Minibinder variants against bacterial ribosomal protein bS20

A surface crowded with lysine and arginine poses an awkward chemical problem. These side chains are long, flexible and well hydrated, so a binder must pay for the water it strips from them while also fitting the nonpolar groups in between. The bacterial small ribosomal subunit protein bS20 presents such a surface.

The target sequence was: MPQHQSAKKRVRQNEKRRVRNQSKRSKMKTLINNALETTDKEEAEKAFKKASSCLDKMAAKDLIHKNFAARKKSKIADHVNSL

The starting design, a helical minibinder of 94 residues, was: MSIRKLLSQIEGAVVFVMTNDPDDFDVLGSSEVKNEARRHIREAEDPEVRRLLRQLYAVLMYVKNNPRPNARFVSRSLKRIIARLYEVIDLLDA

The predicted pose of the binder on its target:
């Protein structure tokens, strides 16, 4: 049977989803910063792969703009290549 | 793009504005984001949505026209405006 859902419940569920998405953006920020702060080349390459995968997923979900993802990947790649 | 997709992408860009990376303003200052906000102002049927989108647009224009935008102002303003937009849009969709 279809379940009745109040307008108030739908609004609350949307708010919860947005909070979860901001948590995802915060985790993404941590991955990017870790990759940029790592000075060991092998570890920086591992961190770059993690951050790049996260950036691609976030862009696909429209949680960030694709141009933002591309620029952050390029910045991390430049850092890794400089090591 | 939909208004919710636009707001979500702006939220993503806001996450990084408090760092001193000038690239973090490129999305907020882009013609694409500006034009999408203006289109939504033009198409909005609800007066409160339109008013909030005009406030959003004003912050985007400040970023686009300023070579060194005040990050705290941009972050706080966009977060407040987007939160209010979500409240109104969620109620209209209910």
């Amino acid at each position: 049977m279809p379940q009745h859902q109040s307008a108030k419940k739908r609004v609350r569920q949307n708010e919860k989803r947005r909070v979860r998405n901001q948590s995802k953006r915060s985790k993404m920020k941590t991955l990017i910063n870790n990759a940029l702060e790592t000075t060991d080349k092998e570890e920086a390459e591992k961190a770059f792969k993690k951050a790049s995968s996260c950036l691609d997923k976030m862009a696909a979900k429209d949680l960030i703009h694709k141009n933002f993802a591309a620029r952050k990947k390029s910045k991390i790649a430049d850092h890794v290549n400089s090591l | 793009m939909s208004i919710r997709k636009l707001l979500s992408q702006i939220e993503g860009a806001v996450v990084f504005v408090m760092t001193n990376d000038p690239d973090d303003f490129d999305v907020l200052g882009s013609s694409e984001v500006k034009n999408e906000a203006r289109r939504h102002i033009r198409e909005a049927e609800d007066p409160e949505v339109r008013r909030l989108l005009r406030q959003l647009y004003a912050v985007l224009m400040y970023v686009k026209n300023n070579p060194r935008p005040n990050a705290r102002f941009v972050s706080r303003s966009l977060k407040r405006i987007i939160a209010r937009l979500y409240e109104v849009i969620d109620l209209l969709d209910a």

All structures and binding effects described here were computed, and none was measured. Each candidate carried one mutation in the binder and was compared with the current lead, meaning the best design up to that point, initially the starting design.

Candidate 1. S8K, in the binder's first helix, produced a large predicted loss. The serine had hydrogen bonded to target R25 and to the backbone of target D62. Lysine lay against target D62 and L63, but of those bonds only a backbone one to R25 survived. A small hydroxyl probably suited this spot better than a long cation beside an arginine.

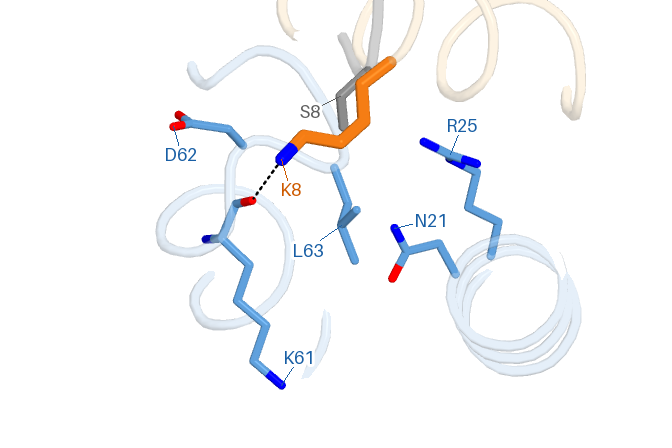
S8K is shown with target R25, D62 and L63, with the old side chain in gray, the new one in orange and target residues in blue. Here and below, any dashes link polar atoms that lie close in one sampled model; a bond that most other predictions lack is treated as absent in the text.

Candidate 2. V15S, further along helix 1, scored far below the current lead. Valine had rested against target R25 and K29, with a backbone hydrogen bond to K29. The variant could not be placed reliably on the target, so its contacts were unknown. Arginine and lysine have hydrocarbon stems, which valine presumably covered better than a small polar residue could.

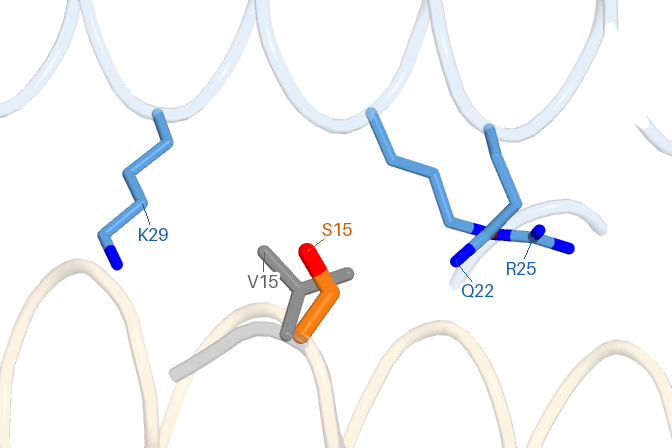
V15S is overlaid on the earlier design's pose, beside target Q22, R25 and K29.

Candidate 3. For F16N, the predicted effect was strongly negative. This helix 1 phenylalanine had nestled among target M28, K29, I32, F68 and K72. No dependable binding pose emerged with asparagine, whose short amide was probably unable to replace an aromatic ring on that largely nonpolar patch.

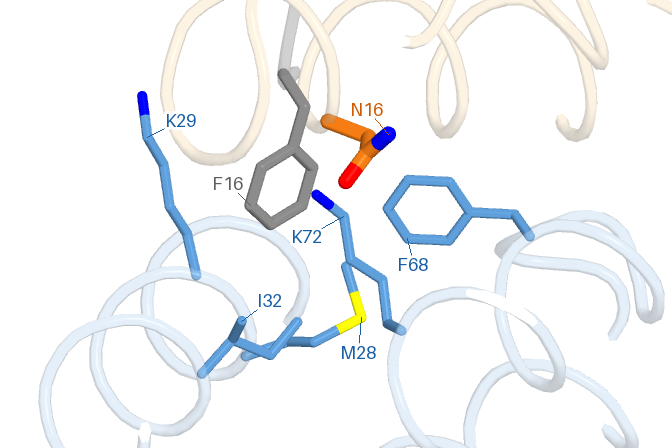
F16N is overlaid on the earlier design's pose, among target M28, K29, I32, F68 and K72.

Candidate 4. D90S, in helix 5, made a much poorer predicted binder. Aspartate had touched target V11, hydrogen bonded to N14 and formed a salt bridge with R18. Serine kept a bond to target N14 and added a backbone bond to R10, but gave up V11 and R18. Binder L91 and E11, respectively, picked up those two partners, apparently without making up the difference.

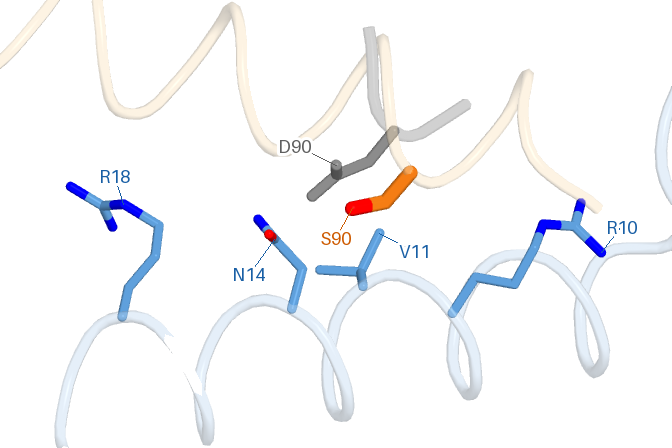
D90S is shown with target R10, V11, N14 and R18.

Candidate 5. E32N, in helix 3, scored below the current lead. Glutamate had lain against target H65 and hydrogen bonded to it, whereas asparagine hardly reached it. The shorter side chain was a likely cause, although length and charge changed together.

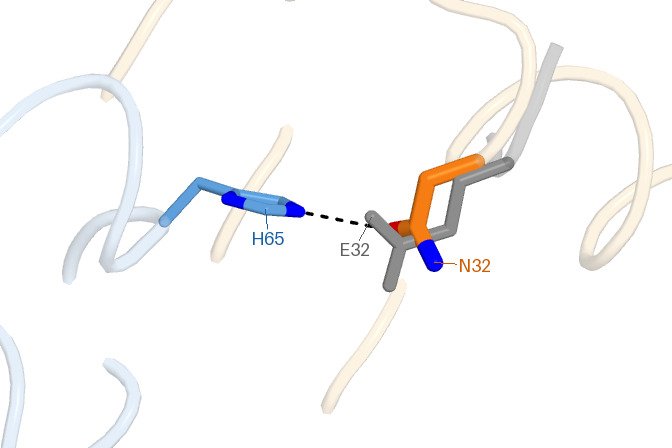
E32N is shown beside target H65.

Candidate 6. D90W brought a large predicted loss. Tryptophan spread over target N14, E15 and R18 without the aspartate's hydrogen bond or salt bridge, and binder E11 again paired with target R18. Since a small and a bulky neutral residue both fared badly, the carboxylate seemed to be what mattered at this helix 5 position.

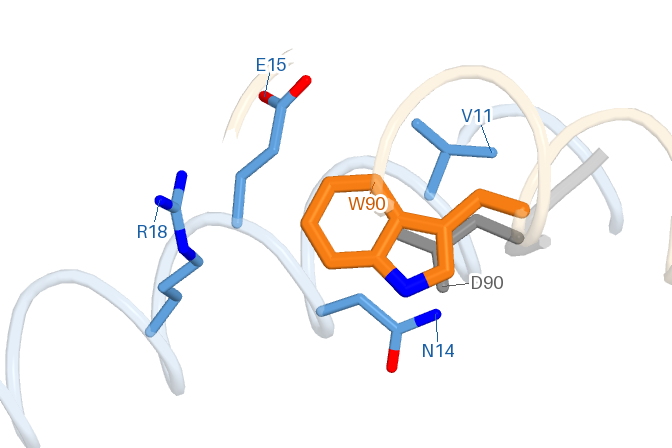
D90W is shown with target V11, N14, E15 and R18.

Candidate 7. T19D, in helix 1, had a positive predicted effect. Threonine had made no lasting contact with the target, while aspartate formed a salt bridge with target K29. Binder Q9 also gained a hydrogen bond to target D62 and contact with I64. Giving an idle position a charged partner plausibly explained the gain, and this candidate became the current lead.

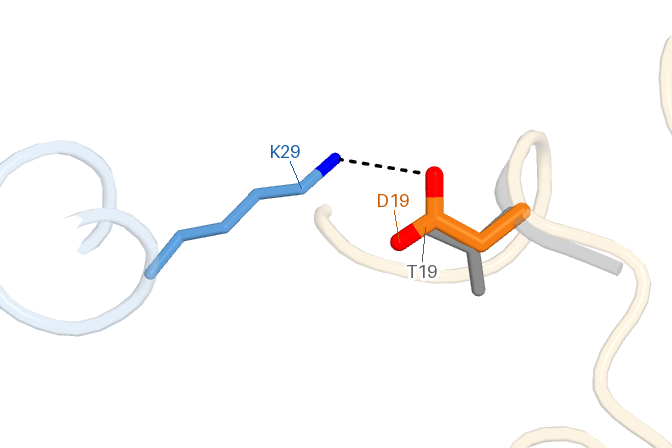
T19D is shown beside target K29.

Candidate 8. Q9L, also in helix 1, scored above the current lead. Glutamine had sat against the target loop residues D62, I64 and H65, hydrogen bonding to D62. Leucine kept the same neighbours without that bond, and binder V27 lost contact with target F68. Leucine costs less to remove from water than an amide does, which may have outweighed those losses. Q9L was carried forward with T19D.

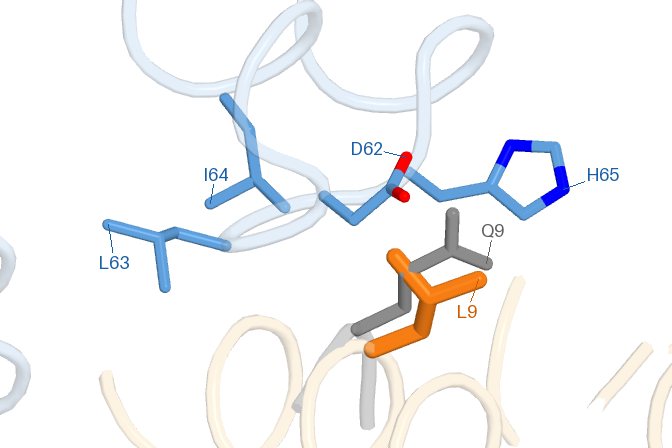
Q9L is shown with target D62, L63, I64 and H65.

Candidate 9. D93E, in helix 5, left predicted binding essentially unchanged. Aspartate had only grazed target R10, and glutamate found no regular partner, suggesting a position at the margin of the interface. A new salt bridge between binder D21 and target K72 brought no evident benefit, and the mutation was not kept.

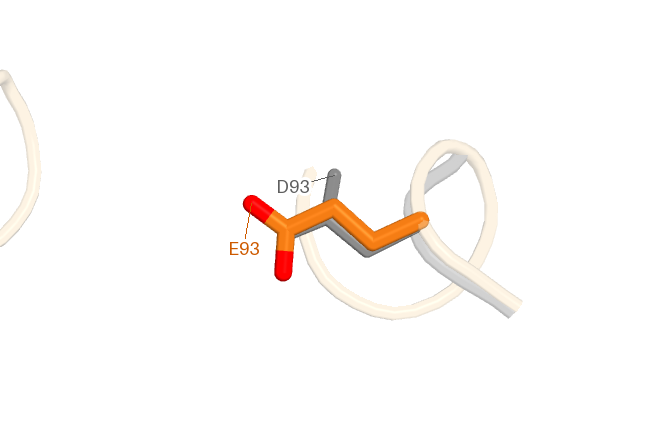
D93E is shown with no target residue near enough to be drawn.

Candidate 10. With G12D, in helix 1, the design scored far below the current lead. Glycine had lightly brushed target R25, L63 and I64. Aspartate pressed against target I64 and F68 and hydrogen bonded to the backbone of H65, but binder K5 and S8 both lost their hold on target D62. Although other contacts appeared elsewhere, a charged side chain in this tight space probably disturbed the fit against the target loop.

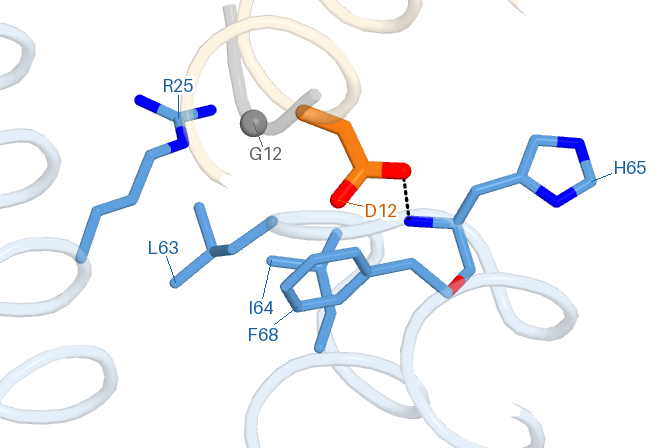
G12D is shown among target R25, L63, I64, H65 and F68.

Candidate 11. The predicted effect of E11I, in helix 1, was strongly negative. Glutamate had formed a salt bridge with target R25, while isoleucine made only glancing contact with target Q22 and R25. Binder V15 also lost its packing against target K29, as did binder F16 against target K72. The charge pair may therefore have helped to seat the rest of the helix.

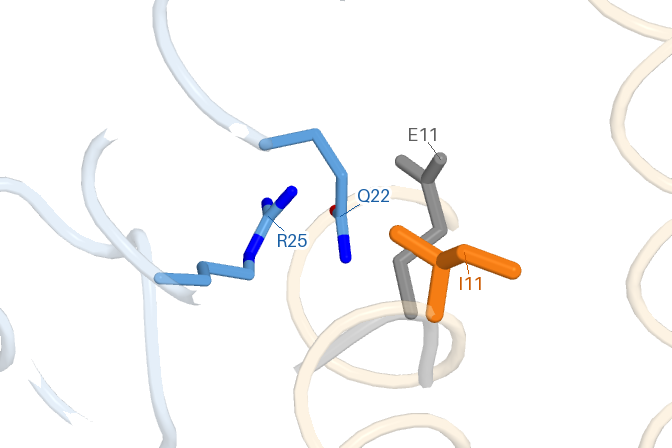
E11I is shown with target Q22 and R25.

Candidate 12. D24A, in helix 2, gave a better predicted binder. It removed a salt bridge to target K72 and left an alanine that scarcely met target F68. The neighbours rearranged: binder D21 switched from target K75 to K72, binder D23 settled against target F68 and K72, and binder F16 lost contact with K72. Thinning a cluster of acids may have let the remaining ones pair more favorably, although alanine's own contacts did not explain the gain. D24A joined T19D and Q9L in the current lead.

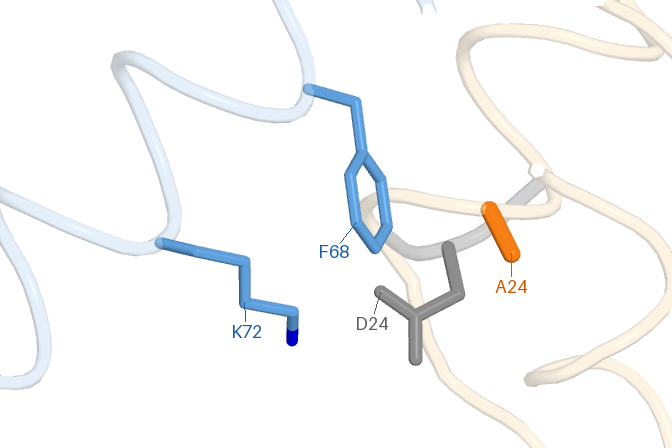
D24A is shown with target F68 and K72.

Candidate 13. D23E, next door in helix 2, scored about level with the current lead. Aspartate had contacted target F68, R71 and K72, with salt bridges to K72 and K75. Glutamate retained the F68 and R71 contacts and the K72 bridge, which was apparently sufficient. The current lead kept its aspartate.

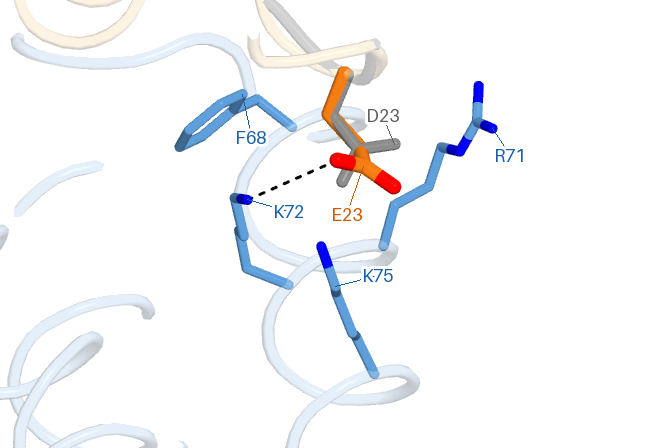
D23E is shown with target F68, R71, K72 and K75.

Candidate 14. L9R, in helix 1, resulted in a predicted loss. Leucine had covered target D62, I64 and H65, but arginine touched only H65 and formed no salt bridge with D62. Together with the glutamine comparison, this suggested that nonpolar packing suited the target loop better than a polar or charged group did. Leucine stayed.

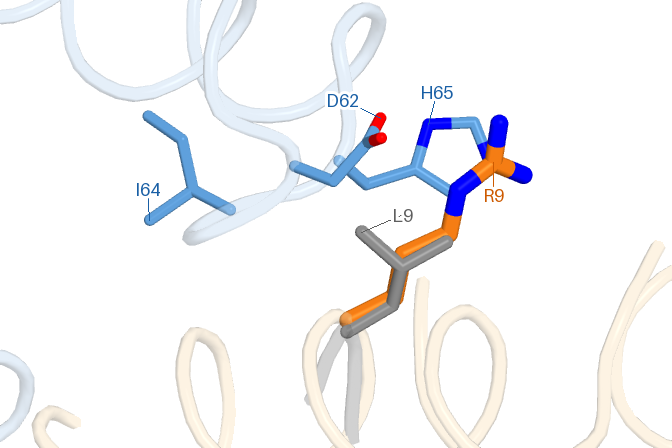
L9R is shown with target D62, I64 and H65.

Candidate 15. F16W was roughly neutral for predicted binding. From the same place in helix 1, tryptophan met target M28, K29, I32 and F68 just as phenylalanine had, while binder E11 lost its packing against target R25. Set beside the asparagine result, this implied that the patch needed a large nonpolar side chain but gained nothing from a bigger ring system. Phenylalanine was retained.

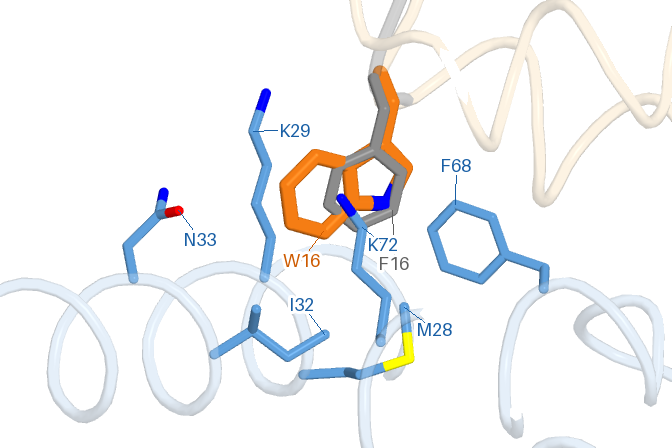
F16W is shown among target M28, K29, I32, N33, F68 and K72.

Candidate 16. Y86Q, in helix 5, made no appreciable difference to predicted binding. Tyrosine and glutamine both lay alongside target R18, so that contact did not appear to require an aromatic ring. The mutation was not carried forward.

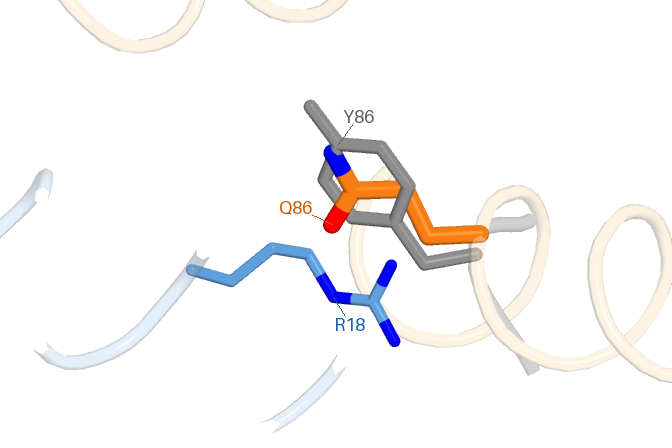
Y86Q is shown beside target R18.

The best design overall was candidate 12, which combined Q9L, T19D and D24A. It was a far better predicted binder than the starting design, and its interface was modelled with confidence.

Its sequence was: MSIRKLLSLIEGAVVFVMDNDPDAFDVLGSSEVKNEARRHIREAEDPEVRRLLRQLYAVLMYVKNNPRPNARFVSRSLKRIIARLYEVIDLLDA

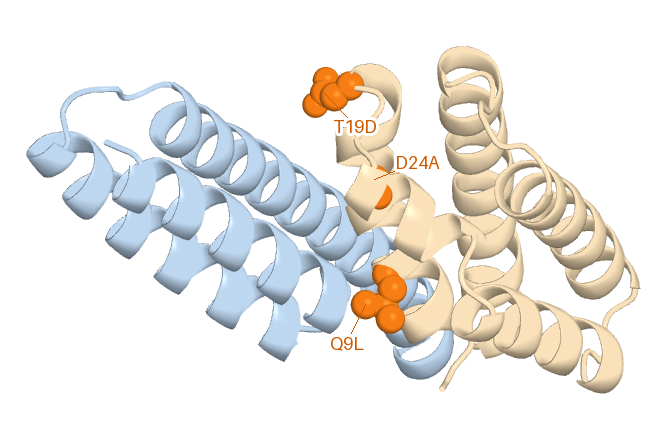
The final complex is shown with the target in pale blue, the binder in pale orange and the side chains of Q9L, T19D and D24A as orange spheres.

The predictions favored a binder whose first helix combined nonpolar packing with well-placed acids. The packing came from an aromatic ring at position 16 against target M28, I32 and F68, valine at 15 against target R25 and K29, and leucine at 9 on the target loop. The acids at 11 and 19 paired with target R25 and K29, while serine at 8 and glycine at 12 appeared to allow a close approach. Outside that helix, the preferred residues were glutamate at 32 for target H65 and aspartate at 90 for target N14 and R18. Binder positions 23, 86 and 93 each tolerated the one alternative tried.

The predictions disfavored long cations at binder positions 8 and 9, small polar residues at 15 and 16, and neutral replacements for the acids at 11, 32 and 90. Aspartate was also a poorer choice than glycine at 12 or alanine at 24. Even against so basic a target, negative charge seemed to help predicted binding only where it could reach a partner without crowding the interface or competing with neighbouring acids.